User: What is the target, and where does the binder sit?

Advisor: It is thioredoxin H-type-like isoform X1 from the tea plant, Camellia sinensis, or possibly one domain of it. Two helices of an 88-residue minibinder lie across a site made mostly of loops and helices. All structures and outcomes here are computed, with no experiment behind them.

User: Here is the target: MGGSYSDLGLDKSESEADDGSSPITTLKSVKDWDNKVAESKTPQNKNKLIVVDFTASWCIFCKIIAPAVKEYAQKYSNVEFLKIDMTSPQTPFMDVARKYDVRGYPTFIMMKNGESVEKVIGAKDYMCSRINRGESWIPW

And the starting binder: NKELEKKLKRLEEQKEFMIEQFKFMMEEFKEVMEELKKFAKNNKKKKKKIGIQMKILSIQFAKSVAENAKMQKKLIEMIEEVKKKLKQ

Predicted complex (target, then binder):
């Protein structure tokens, strides 16, 4: 079984998952998305960074980067991490993805105050950075 | 049958979108494999380890392609069902 992160060079503490709560919120509907955007515009949240991960379970590069995303979500508790699962062809999120010009997975949209402020596409830069450091990038 | 026509248009858009995402994954895989080859060529000590990682990545990529194909098949079946209803 190639599921162990520690053996494949992504040294993520498995103890971080033992708390029983996910630091990443998976959105279930476009209504959930609309609510999150509205919440981001409130005075208490307008300066809070939201990272939105457009991902699919069949996407190998999503799998490769997932442990790093989880680590960042745990480390930066002041940043809200959302996941939009595009696996199903019947995903309700196609219009959301089109609005932000999502052309590949994974795509990360950084949002503040209801607006996209940055976009990171793919896992290539992450993988190349680890290669240049002589590190393993395969989490299984 | 405006509702069925809207549904068909949306399913076709979803199919096109899925094909775009598949193309992106194929291109990114090609680019990553090329970078791995370059690194292995320039790093004799890690060449064998990198080769193993390339084989593992290729196997997982093939699984990703197969899963995507299953999802596309589901979408095509839905499109054909709606097309049949529109002919009635």
């Amino acid at each position: 079984m190639g599921g162990s992160y520690s053996d494949l060079g992504l040294d993520k503490s498995e103890s971080e998952a033992d708390d029983g709560s996910s630091p990443i919120t998976t959105l279930k509907s476009v209504k959930d998305w609309d609510n999150k955007v509205a919440e981001s515009k409130t005075p208490q949240n307008k300066n809070k960074l939201i990272v939105v991960d457009f991902t699919a379970s069949w996407c190998i590069f999503c799998k490769i980067i997932a442990p790093a995303v989880k680590e960042y979500a745990q480390k930066y508790s002041n940043v809200e991490f959302l996941k939009i699962d595009m696996t199903s062809p019947q995903t309700p999120f196609m219009d959301v993805a089109r609005k932000y010009d999502v052309r590949g997975y994974p795509t990360f949209i950084m949002m503040k105050n209801g607006e996209s402020v940055e976009k990171v596409i793919g896992a290539k830069d992450y993988m190349c950075s680890r290669i240049n450091r002589g590190e393993s990038w395969i989490p299984w | 049958n405006k509702e069925l026509e809207k549904k068909l248009k949306r399913l076709e858009e979803q199919k096109e979108f899925m094909i775009e995402q598949f193309k992106f994954m194929m291109e990114e895989f090609k680019e990553v494999m090329e970078e791995l080859k370059k690194f292995a060529k320039n790093n004799k000590k890690k060449k064998k380890k990198i080769g193993i990682q390339m084989k593992i990545l290729s196997i997982q990529f093939a699984k990703s392609v197969a899963e995507n194909a299953k999802m596309q098949k589901k979408l095509i079946e839905m499109i054909e069902e709606v097309k049949k209803k529109l002919k009635q």

What lines the site?

Advisor: The target offers hydrophobic side chains, including W58, I60, F61, M127, I131 and W137, a loop around G122, and charged residues such as R98 and K124. Each step mutates the binder and is compared with the parent, the best design so far.

User: The binder's N68, on helix 2, rests against the target's W58. I only have budget for variants that improve predicted binding. Does N68F qualify?

Advisor: It qualifies; predicted binding goes up, and this becomes the parent. F68 still meets W58, while the binder's F22 gains contact with that tryptophan and its L57 with the target's I60, though a few other contacts drop away. A large hydrophobic side chain probably covers the indole ring better than a small amide.

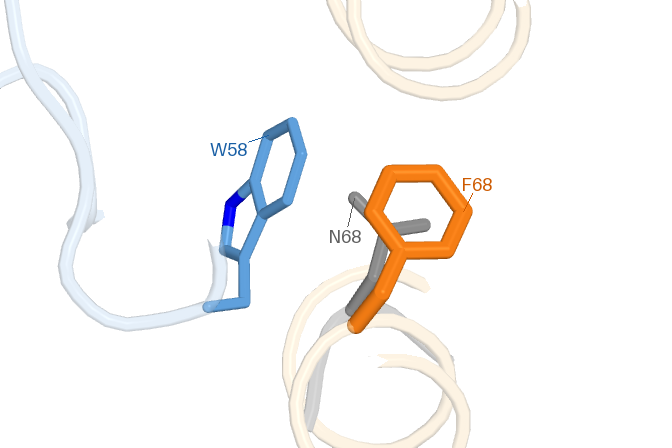
N68F beside the target's W58, with the old side chain gray, the new one orange and target residues blue. Throughout, dashed lines are the polar contacts of just the one model drawn; only those that persist from model to model count as bonds in the text.

User: On helix 1, E20 grazes the target's R103 and E35 lies against its C128. What does E20P+E35I do to binding?

Advisor: Nothing notable; predicted binding holds steady, so the parent stays. Both contacts remain much as before, suggesting that neither acid is essential. Proline usually strains a helix, but no cost shows here.

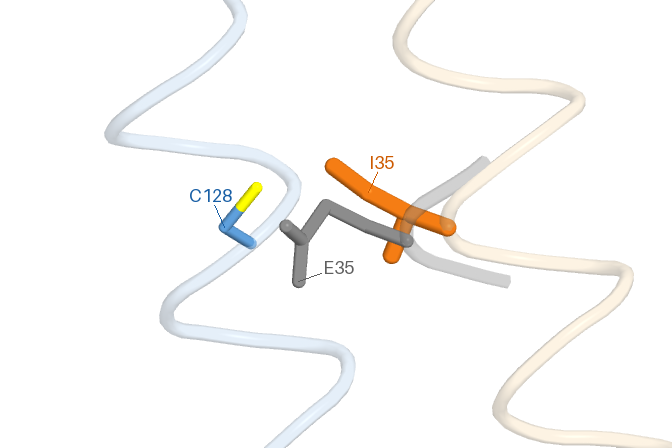
E35I near the target's C128.

User: F39, also on helix 1, touches the target's I131. Would F39Q be expected to raise or lower binding?

Advisor: Neither; it would likely leave binding unchanged. Q39 keeps I131 and hydrogen-bonds to the target's N132, while a few contacts elsewhere disappear. This spot seems to accept polar side chains too.

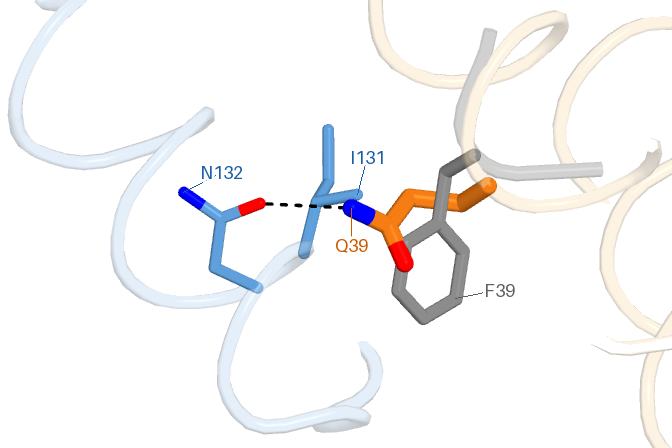
F39Q with the target's I131 and N132.

User: F29 on helix 1 leans on the target's F61. Sort F29H into a bin: stronger binder, weaker binder or no change.

Advisor: No change is predicted. Histidine keeps the F61 contact, so a smaller, more polar ring appears sufficient.

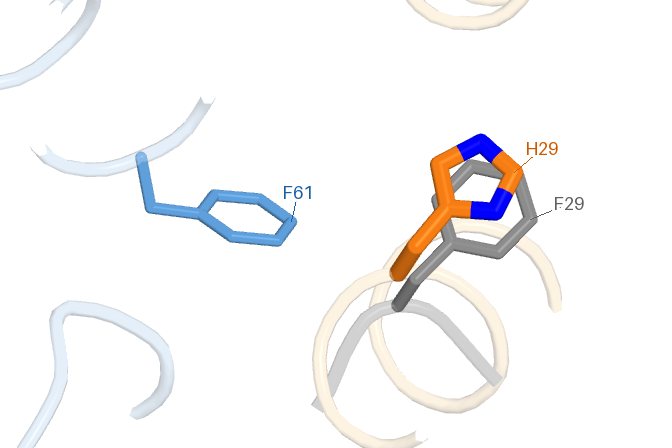
F29H beside the target's F61.

User: L36 on helix 1 meets the target's I131 and W137, and Q60 on helix 2 its I60 and W140. True or false: L36D+Q60H would outperform the parent.

Advisor: False; the two are predicted to tie. Both replacements keep their partners. An acid beside hydrophobic groups is usually costly, so position 36 may be partly exposed, or small gains elsewhere may compensate.

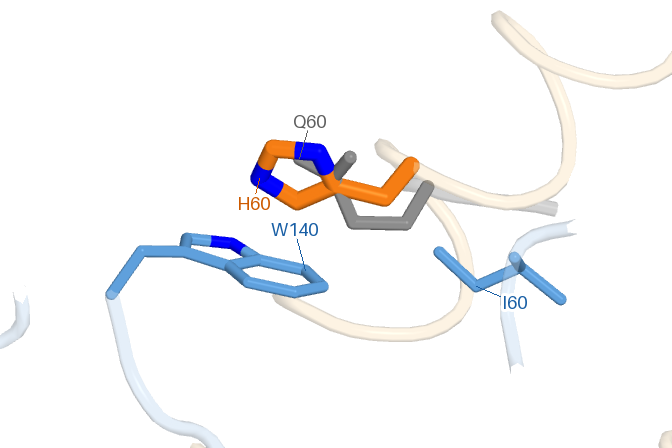
Q60H with the target's I60 and W140.

User: On helix 1, E13 brushes the target's M94 and R98. E28 lies against its F61 and G122 through K124, hydrogen-bonding to the backbone of A123 and K124. Is E13D+E28D an upgrade?

Advisor: No, a predicted downgrade, and it is dropped. D13 settles against M94, but D28 keeps only F61 and loses both hydrogen bonds. Aspartate has the same charge but is one carbon shorter, so it probably cannot reach the loop. That points to position 28, although the mutations are not tested separately.

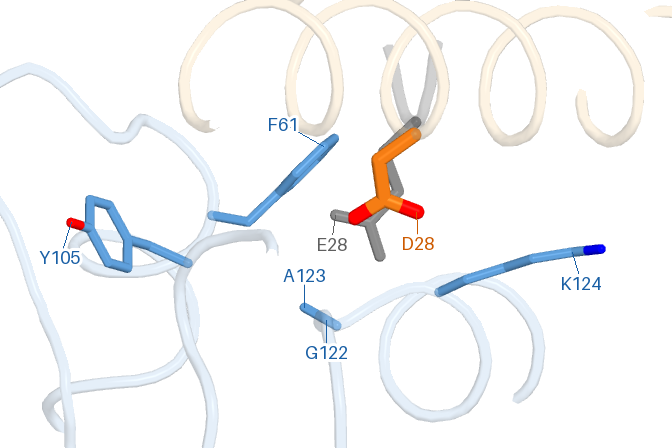
E28D with the target's F61, Y105, G122, A123 and K124.

User: M25 on helix 1 nestles against the target's W58, C59, I60 and F61, and Q53 on helix 2 against its W137 and I138. Does M25R+Q53I earn a place in my budget?

Advisor: It doesn't; predicted binding falls sharply, so the parent stays. R25 retains only W58, I53 hardly reaches I138, and the binder's Q21 loses its hydrogen bond to the target's G104 backbone. Putting a charge where methionine fits a hydrophobic patch is a likely cause, but Q53I may share the blame.

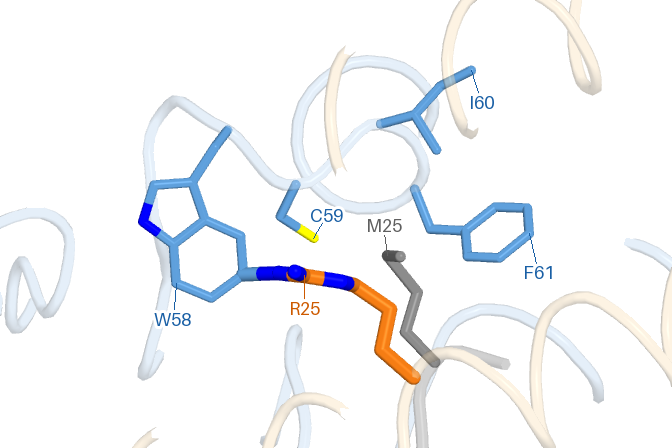
M25R with the target's W58, C59, I60 and F61.

User: R10 on helix 1 forms a salt bridge with the target's D95. E67 on helix 2 hydrogen-bonds to its S57 and touches W58. What does R10E+E67K do?

Advisor: Predicted binding stays level. E10 has no lasting contact and K67 keeps only W58, while the binder's Q21 and E35 gain hydrogen bonds. The lost polar contacts may be worth little, or the new ones may offset them.

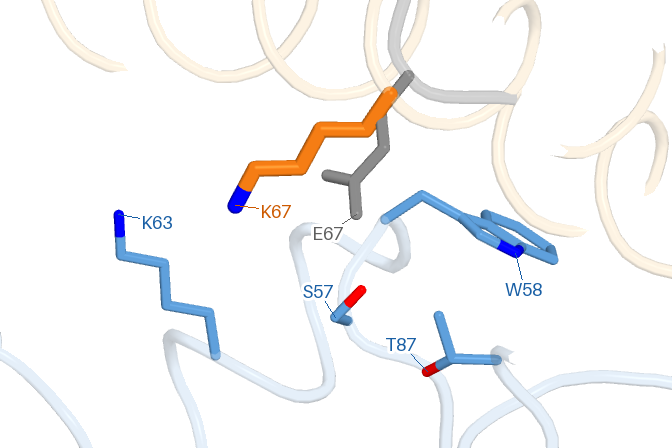
E67K with the target's S57, W58, K63 and T87.

User: On helix 2, K46 skims the target's G134, and the parent's E67 still holds S57 and W58. Should K46T+E67D raise or lower binding?

Advisor: Neither, most likely. T46 leaves the target, and D67 keeps W58 while trading S57 for a salt bridge with the target's K63. One polar contact may simply replace another.

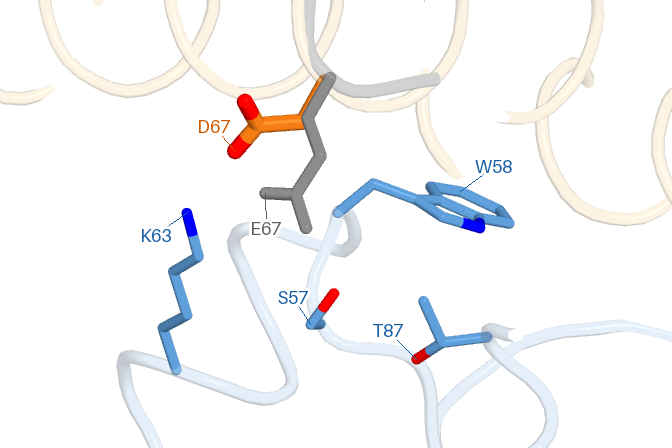
E67D with the target's S57, W58, K63 and T87.

User: E35 contacts the target's C128, and Q53 its W137 and I138. Which bin takes E35D+Q53N: stronger, weaker or no change?

Advisor: No change, by prediction. D35 swaps C128 for a salt bridge with the target's K124, and N53 keeps both partners. A shorter amide apparently serves at 53.

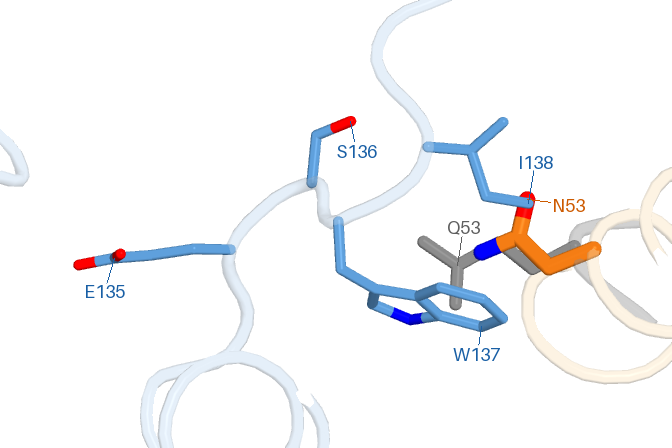
Q53N beside the target's E135, S136, W137 and I138.

User: F39 rests on the target's I131, while K49 on helix 2 only grazes its G134. True or false: F39I+K49A would beat the parent.

Advisor: False; a tie is predicted. I39 retains I131, and A49 makes no stable contact. As with glutamine, position 39 seems to manage without a ring.

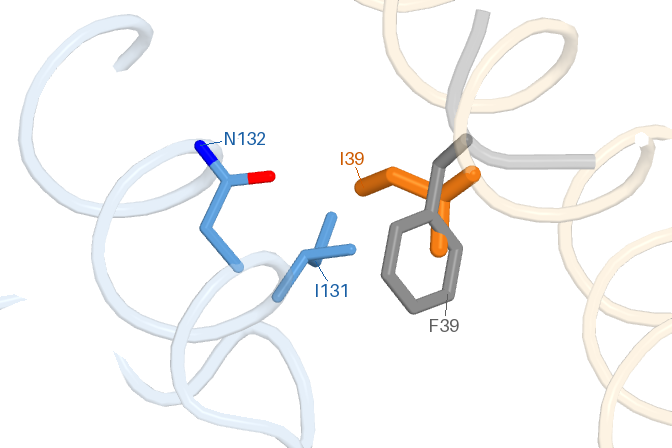
F39I with the target's I131 and N132.

User: E35 sits against the target's C128, and F68 against its W58. Is E35L+F68I an upgrade?

Advisor: No, more of a predicted sidegrade. L35 scarcely reaches C128. I68 stays on W58, where the binder's M71 replaces F22 as a partner. Hydrophobic character may therefore matter more at 68 than aromaticity.

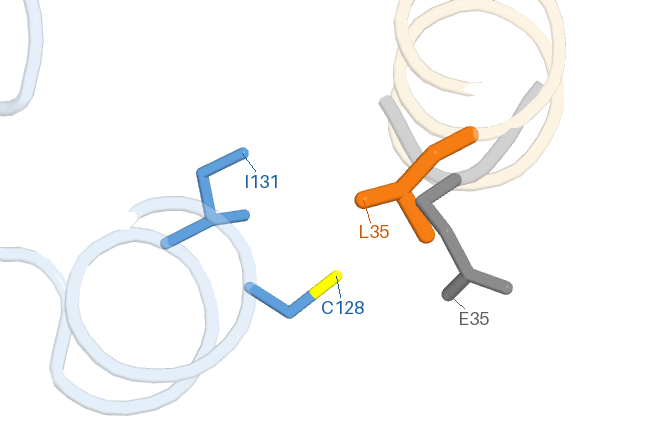
E35L near the target's C128 and I131.

User: Q14 on helix 1 touches the target's M94, and L57 on helix 2 its I60 and W137. Does Q14D+L57F qualify for my budget?

Advisor: It does; predicted binding rises, making this the new parent. D14 keeps M94 and forms a salt bridge with the target's R98. F57 keeps both partners and adds the target's F61, I64 and M127. The ring plausibly fills a hydrophobic hollow while the acid complements the arginine, but their contributions cannot be separated.

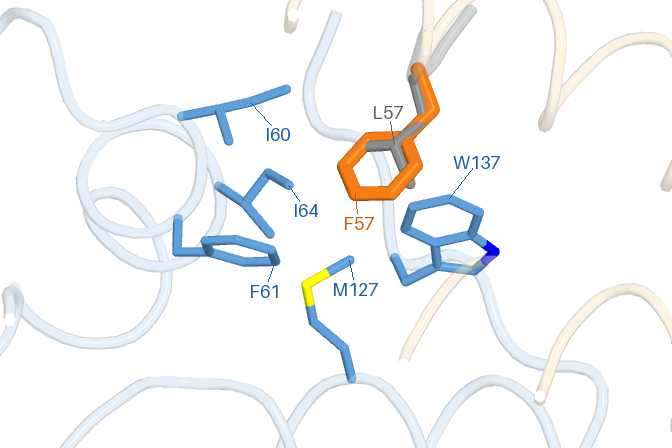
L57F among the target's I60, F61, I64, M127 and W137.

User: K74 on helix 2 lies against the target's P89. What does K74R do to binding?

Advisor: Nothing notable in the prediction. Arginine keeps that contact, probably because it is similarly long and positively charged.

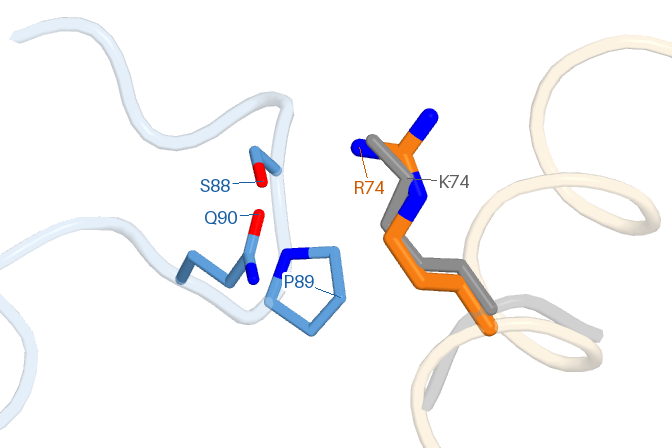
K74R beside the target's S88, P89 and Q90.

User: L36 meets the target's I131 and W137, and Q60 its I60 and W140. Would L36F+Q60L raise or lower binding relative to the parent?

Advisor: Neither is expected. Both keep their partners and F36 adds the target's M127, but the binder's F29, Q53 and I56 each lose a contact. Since the polar pair also tied earlier, these positions look permissive.

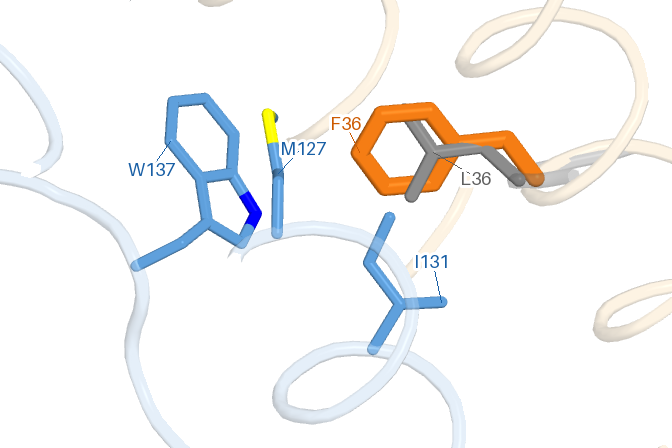
L36F with the target's M127, I131 and W137.

User: In this parent, E67 touches the target's W58, hydrogen-bonds to its S57 and forms a salt bridge with its K63. Is E67K alone stronger, weaker or unchanged?

Advisor: Unchanged, as modelled. K67 keeps only W58 and puts a positive charge near K63. The contacts don't explain why that costs nothing; solvent exposure might soften both attraction and repulsion.

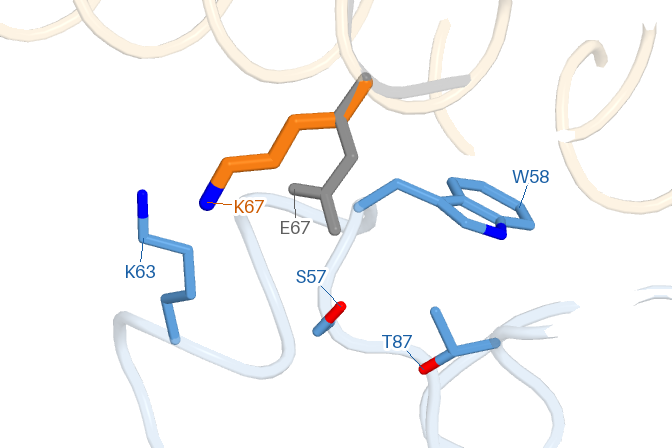
E67K near the target's S57, W58, K63 and T87.

User: M71 on helix 2 contacts the target's T87 and P89. True or false: M71V would outperform the parent.

Advisor: False; they are predicted to tie. The shorter valine keeps P89 and loses T87, which suggests that the extra reach adds little.

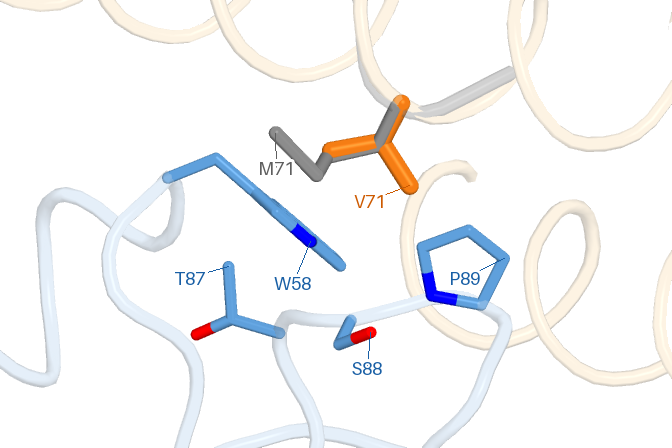
M71V with the target's W58, T87, S88 and P89.

User: Which design is best overall?

Advisor: The one carrying Q14D+L57F+N68F. It is predicted to bind far better than the start, with a confidently modelled interface.

Its sequence is: NKELEKKLKRLEEDKEFMIEQFKFMMEEFKEVMEELKKFAKNNKKKKKKIGIQMKIFSIQFAKSVAEFAKMQKKLIEMIEEVKKKLKQ

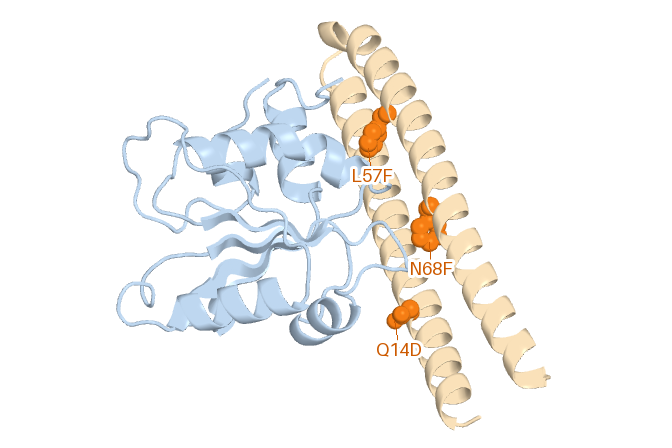
The final complex, with the target pale blue, the binder pale orange and side chains that differ from the start as orange spheres.

User: So what does this target want from a binder?

Advisor: The predictions favor hydrophobic coverage of the target's W58 through F61, using methionine at binder position 25, phenylalanine at 57, and phenylalanine or perhaps isoleucine at 68. They also favor a glutamate at 28, long enough to reach the target's A123 and K124 backbone, and an aspartate at 14 facing its R98. Only position 68 has a gain isolated by a single mutation; the other preferences are inferred from pairs.

The binder's F17, Q21, F24 and V32 also make broad contacts, but are never mutated. Positions 29, 35, 36, 39, 60, 67, 71 and 74 tolerate the replacements tried, without a predicted gain. The changes to avoid are those in the pairs predicted to weaken binding: shortening E28 or placing a charge at 25, with E13D and Q53I also under suspicion.